Scientist: A tryptophan on one of the target's helices faces the binder, with more aromatic rings nearby. The target is a bacterial sulfurtransferase, and the binder is an 81-residue helical minibinder.

Target: DLVVVESDEDVLLYETGHIPGAVKIDWHTDLNDPDQRDYIDGEAFAELLGSKGIGRETTVVVYGDKNNWWAAYALWVFSLFGHEDVRLLDGGRAKWIAEDRALTTDETVVTPAEYPVVDRIDTEIRAYKDD

Starting binder: SSRFEELVERLIRFFQNSGEGDGDRELVELFREIMRTLREMFENGEISLSEYRELQRKFARFFRAFASGDPAEAIEIFYNQ

Computed backbone of the complex, before any changes:
Amino acid sequence: DLVVVESDEDVLLYETGHIPGAVKIDWHTDLNDPDQRDYIDGEAFAELLGSKGIGRETTVVVYGDKNNWWAAYALWVFSLFGHEDVRLLDGGRAKWIAEDRALTTDETVVTPAEYPVVDRIDTEIRAYKDD
Amino acid sequence: SSRFEELVERLIRFFQNSGEGDGDRELVELFREIMRTLREMFENGEISLSEYRELQRKFARFFRAFASGDPAEAIEIFYNQ
């Protein structure tokens, strides 16, 4: 079970061509709460990932423009909520295009998944600390 | 704490030097090392749970501020909070 995620600085790039099957996660509008200048909470994270077809056991491969900077940010946010099977696509969007690999403008059809609400990584660690 | 301070300095330096070459790989490795170090500090009792959560937020806010073009705010996060 694997989902490819595109996360770009230039939000228009996904629609101009993306890796076939890739879903879009926008670092600014999807992963951040702009009113608090902070990343989203656990309920928003679970809803986001489920809506993108990502479950707790899903392997996620993230890529994007700007040398994968916002893909790395997405990777970090995923890790904060305990979704550790998240990987960067080496070289990001630029390398994929430079190697003349397949792109599509077709909408990615998503079958929503269930993602459990997990507060920012701290709940499970607390239980283990008492050992 | 000197380990933590070293990671903060490396992250600041990464952005000040405009990560060239294998910048995305270095950035991910740095993030993972920061996360590991914070978890170890919490598990060893060096920081409380609330301090652990707050430091995670600080690093995420730092990255976001710096990458979105506000390096003054990014640097201020670690020196004024």

Colleague: That residue is the target's Trp76. The structures we discuss, and every verdict on binding, are computed rather than measured.

Scientist: Take threonine in place of the binder's Ala67, which rests against the target's Trp69 and Trp70. How does it compare with the parent?

Colleague: It falls short in the prediction. No reliable pose emerges, so I can only suspect that a branched side chain crowds those rings.

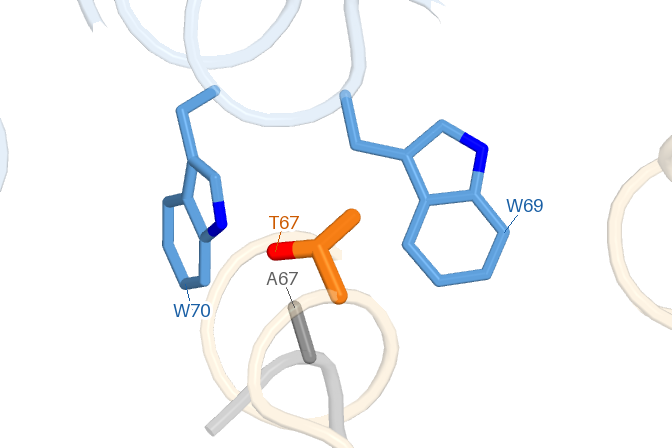
Threonine in place of Ala67 near the target's Trp69 and Trp70, with the old side chain gray, the new orange and target residues blue. In every panel, a dashed line is a polar contact in that particular model; the discussion ignores those that don't recur across predictions.

Scientist: Is proline in place of Gly19, a binder loop residue with no lasting target contact, worse?

Colleague: No, it is predicted to be equivalent. Proline also stays clear of the target, and the loop apparently tolerates its rigidity.

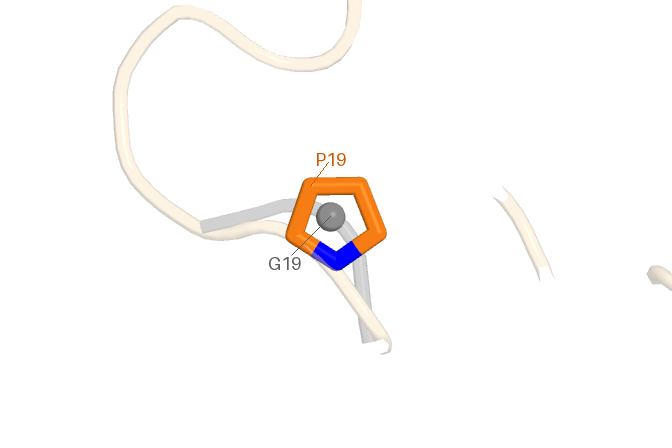
Proline in place of Gly19, with no target residue close enough to draw.

Scientist: Leu49, on the binder's third helix, touches the target's Asp122 and Arg126. Does isoleucine change the hold?

Colleague: Not really, as modelled. It shifts to the target's Ile121, perhaps trading one modest contact for another.

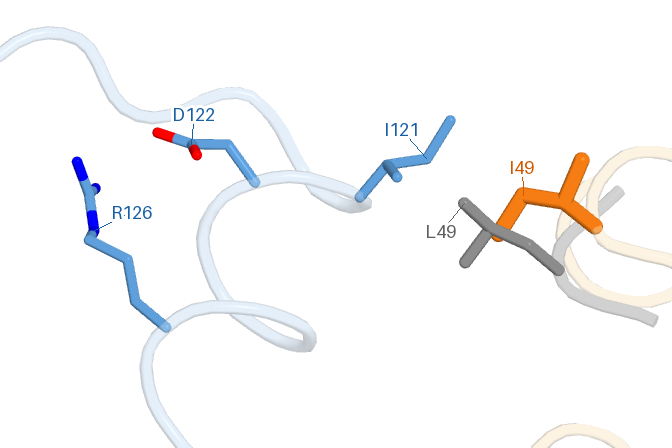
Isoleucine in place of Leu49, with the target's Ile121, Asp122 and Arg126.

Scientist: How does isoleucine compare in place of Glu43, on the second helix, which grazes the target's Lys129?

Colleague: It closely matches the parent's predicted affinity. Isoleucine finds no steady partner, suggesting that the glutamate contributes little.

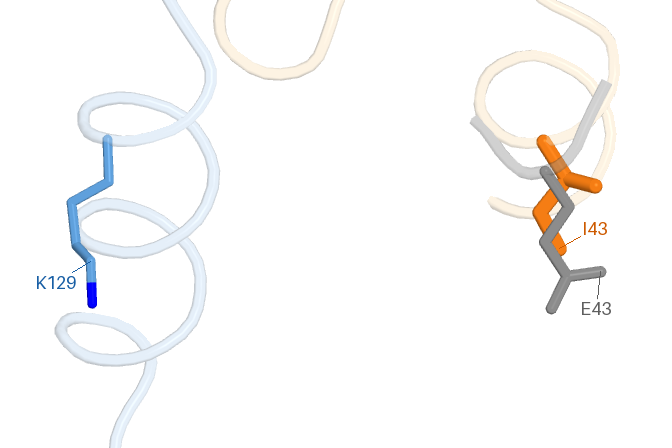
Isoleucine in place of Glu43, with the target's Lys129.

Scientist: Glu73, on the binder's fourth helix, forms a salt bridge with the target's Arg37. Is tryptophan worse?

Colleague: No, it is computed to be equivalent. The bridge goes and no stable contact replaces it, so that pairing seems dispensable.

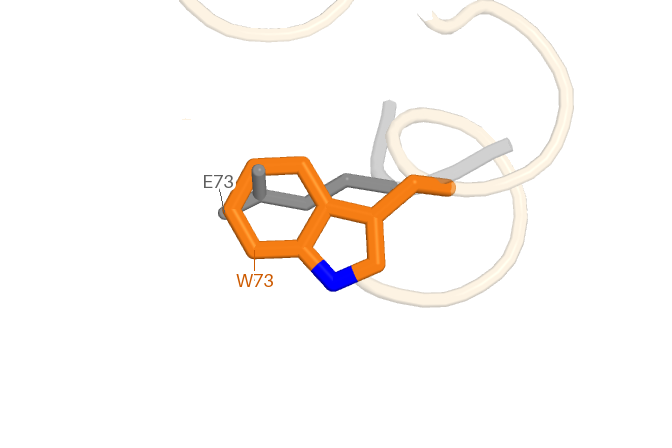
Tryptophan in place of Glu73, with the old binder laid onto the new pose and no target residue near enough to draw.

Scientist: With valine in place of Phe31, which meets the target's Ala72 and Trp76 from the second helix, does the binder hold differently?

Colleague: Yes, it is predicted to hold better, and this mutant becomes the parent. Valine keeps both partners, while the binder's Leu27 reaches the target's Asn68 and its Leu38 reaches Trp76. A smaller side chain may let the helix settle more comfortably.

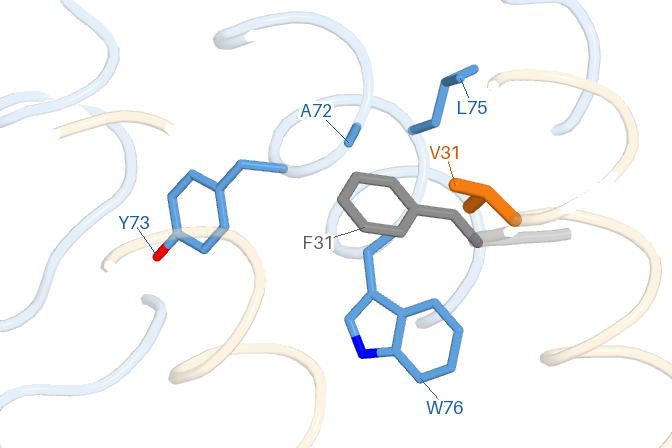
Valine in place of Phe31, with the target's Ala72, Tyr73, Leu75 and Trp76.

Scientist: Gln56, on the third helix, touches the target's Leu80 and has a backbone hydrogen bond with Trp76. How does glutamate compare?

Colleague: It outperforms the parent in the prediction and is carried forward. It preserves both interactions and adds a salt bridge to the target's Arg120. The shape hardly changes, so charge is the likely cause.

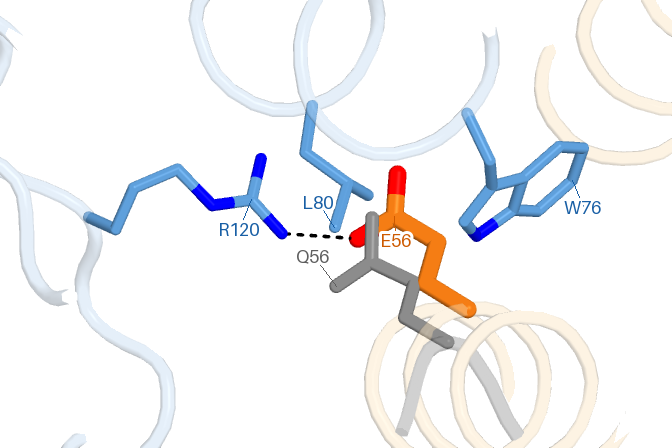
Glutamate in place of Gln56, with the target's Trp76, Leu80 and Arg120.

Scientist: Is methionine in place of that Glu56, with its links to Trp76, Leu80 and Arg120, worse?

Colleague: Yes, far worse, as computed. Methionine lies against Trp76 and Leu80, but the salt bridge and hydrogen bond disappear. Nonpolar contact apparently cannot replace them.

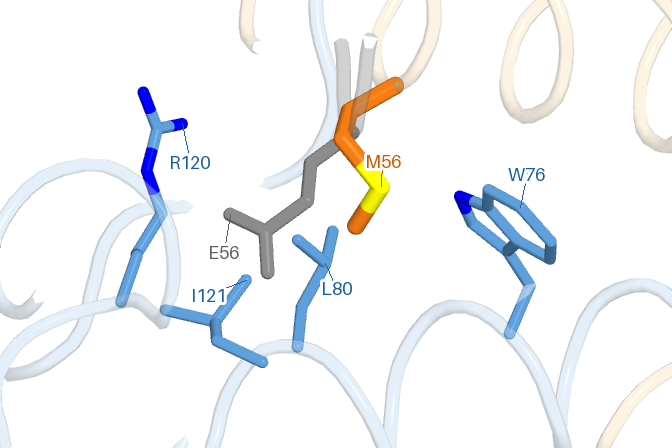
Methionine in place of Glu56, with the target's Trp76, Leu80, Arg120 and Ile121.

Scientist: The binder's Leu38, on the second helix, now leans on the target's Trp76. Does methionine alter the hold?

Colleague: Yes, the modelled hold improves, giving a new parent. Methionine only brushes Trp76, so its own contacts don't explain the gain. Elsewhere, the binder's Asp24, Val28 and Arg64 pick up the target's Asp90, Arg87 and Trp70, respectively, while contacts with Ala72 lapse. The effect may be indirect.

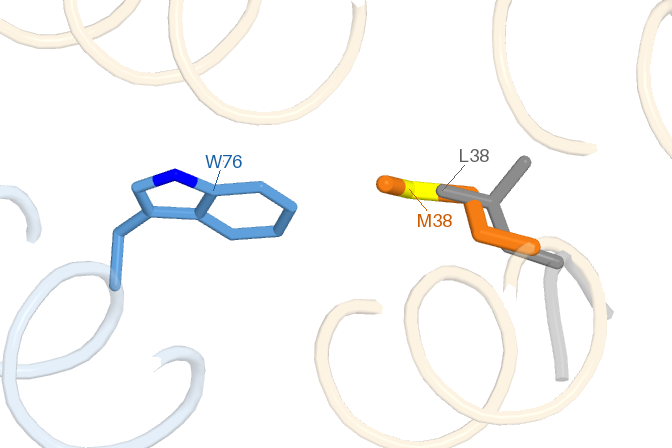
Methionine in place of Leu38, with the target's Trp76.

Scientist: On this parent, how does threonine compare in place of Ala67, still against the target's Trp69 and Trp70?

Colleague: It again falls short in predicted affinity. Threonine touches the target's Trp27, Trp70 and Tyr73 and hydrogen bonds to the backbone there, but leaves Trp69. The binder also loses contacts with Asp90, Arg87 and Tyr39, so the extra bulk may displace it.

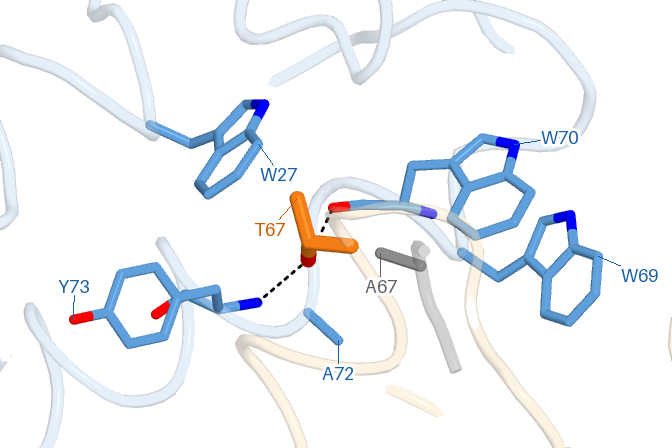
Threonine in place of Ala67, with the target's Trp27, Trp69, Trp70, Ala72 and Tyr73.

Scientist: Met35, on the second helix, spans the target's Trp76, Ser79 and Leu80. Is alanine worse?

Colleague: Yes, it is predicted to be far worse. Alanine reaches only Trp76, probably leaving a gap where the long nonpolar chain lay.

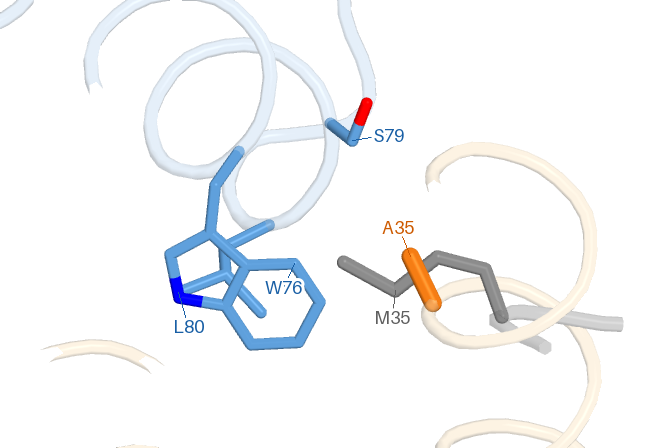
Alanine in place of Met35, with the target's Trp76, Ser79 and Leu80.

Scientist: Arg64, on the third helix, forms a salt bridge with the target's Asp38, hydrogen bonds to Tyr73 and the Arg37 backbone, and lies against Trp70. Does leucine hold differently?

Colleague: Yes, it loses much of its modelled hold. Leucine touches the target's Trp27 and Tyr73 but makes none of those polar links. This pocket seems to need arginine's reach and charged tip.

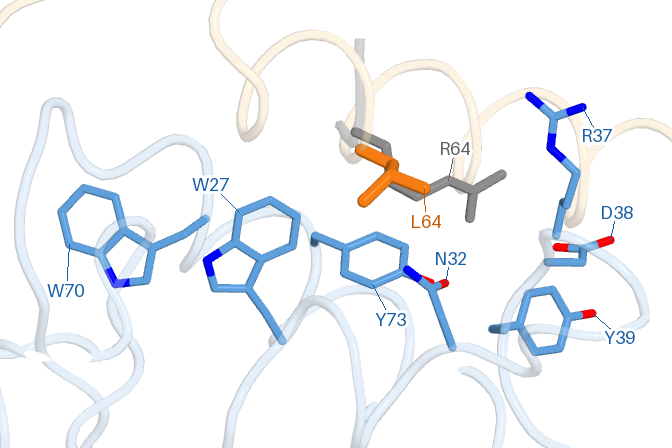
Leucine in place of Arg64, with target residues including Trp27, Arg37, Asp38, Trp70 and Tyr73.

Scientist: How does arginine compare in place of the binder's Glu43, which currently has no regular partner?

Colleague: The predictions match closely. Arginine reaches the target's Tyr128, yet with negative, nonpolar and positive side chains all tolerated, the position looks peripheral.

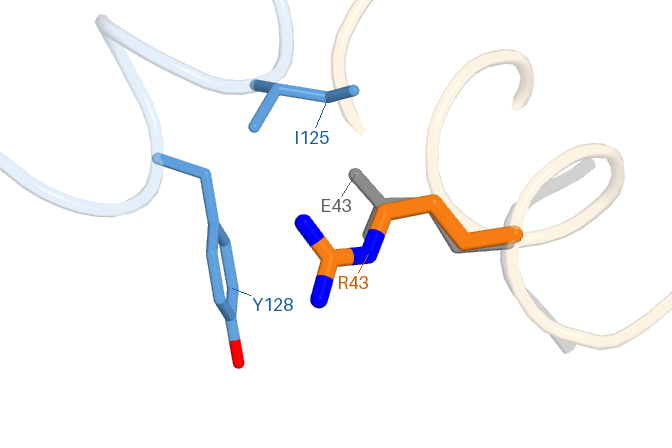
Arginine in place of Glu43, with the target's Ile125 and Tyr128.

Scientist: Is arginine worse in place of the binder's Leu49, which now sits against the target's Ile121?

Colleague: No, it is expected to bind equally well. It just skims the target's Ile121, Asp122 and Ile125. As with isoleucine, little seems to depend on this edge.

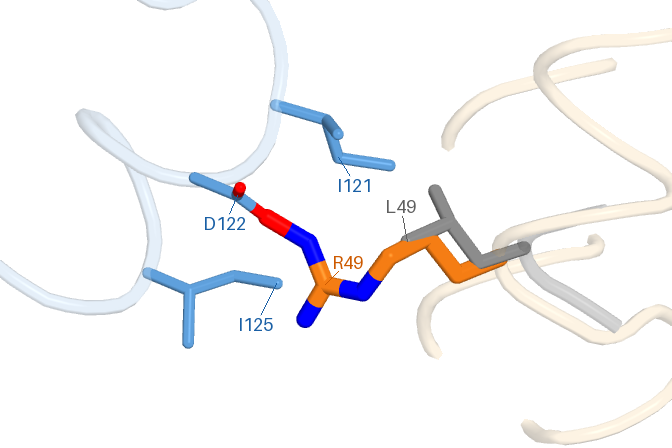
Arginine in place of Leu49, with the target's Ile121, Asp122 and Ile125.

Scientist: Asp24, on the second helix, hydrogen bonds to the target's Asn68 and Gly91 backbone, and touches Leu88 and the similarly charged Asp90. Does tryptophan change the hold?

Colleague: Not really, by the prediction. The ring lies against the target's Asn67, Asn68, Trp69 and Leu88. New packing and relief from repulsion may offset the lost hydrogen bonds.

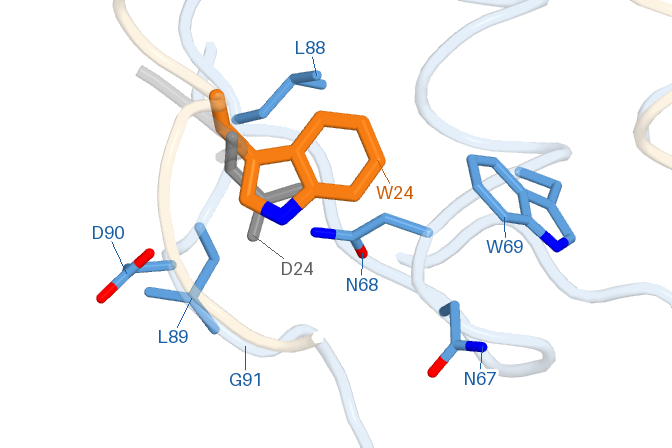
Tryptophan in place of Asp24, with target residues including Asn67, Asn68, Trp69, Leu88 and Asp90.

Scientist: How does leucine compare in place of Phe42, on the second helix and currently without a consistent target contact?

Colleague: Computed affinity stays about level. Leucine meets the target's Ile121, which again seems to offer little.

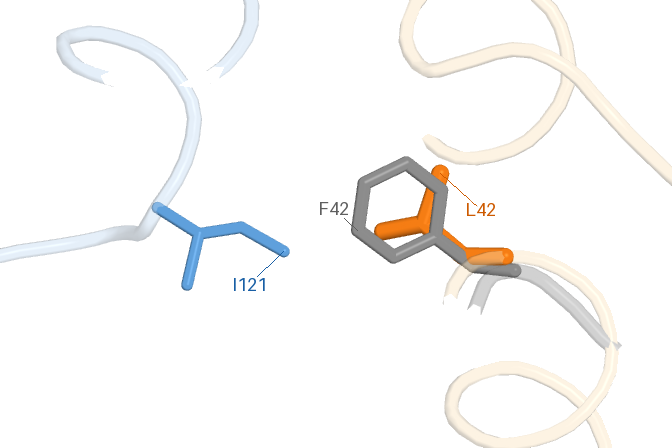
Leucine in place of Phe42, with the target's Ile121.

Scientist: Phe59, on the third helix, rests on the target's Trp76. Is tyrosine worse?

Colleague: Yes, far worse in the prediction. The ring still meets Trp76, so the contacts don't explain it. Burying a hydroxyl without a partner is one possible cost.

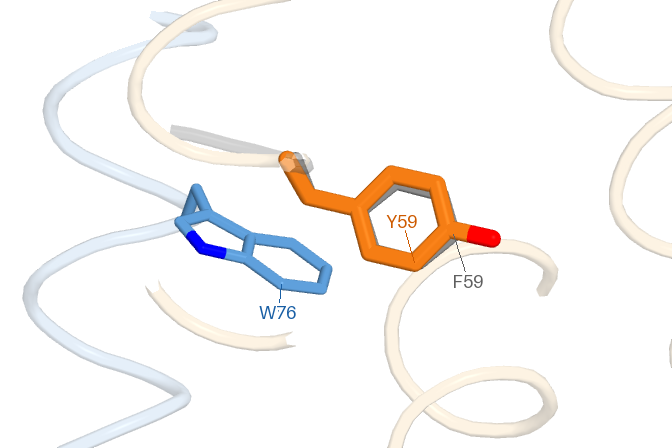
Tyrosine in place of Phe59, with the target's Trp76.

Scientist: Which design comes out best overall?

Colleague: The one with valine in place of Phe31, glutamate in place of Gln56 and methionine in place of Leu38. It is predicted to bind far better than the start, with a confidently modelled interface.

Its sequence: SSRFEELVERLIRFFQNSGEGDGDRELVELVREIMRTMREMFENGEISLSEYRELERKFARFFRAFASGDPAEAIEIFYNQ

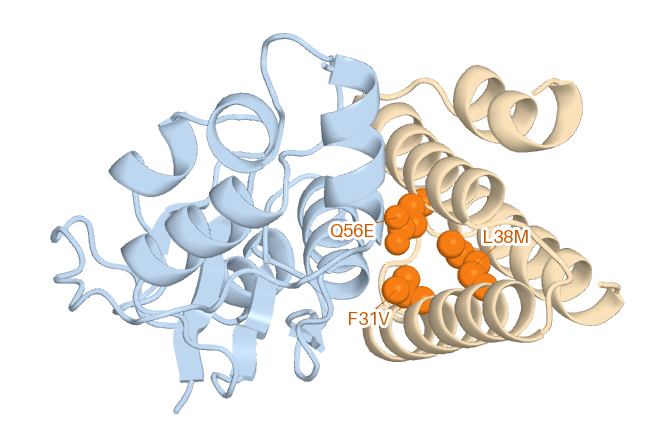
The whole final complex, with the target pale blue, the binder pale orange and the changed side chains as orange spheres.

Scientist: So what does this target want from a binder?

Colleague: The predictions favor nonpolar side chains around the target's Trp76: compact valine at binder position 31, long methionine at 35 and phenylalanine at 59. Methionine is also preferred at 38, perhaps indirectly. On the flanks, they favor the binder's Glu56 paired with the target's Arg120, its Arg64 paired with Asp38, and its small Ala67 against Trp69 and Trp70.

Binder positions 19, 24, 42, 43, 49 and 73 tolerate the edits tried, without gain. The predictions argue against shortening Met35, adding a hydroxyl to Phe59, enlarging Ala67 to threonine, or trading the charges at 56 and 64 for nonpolar contact.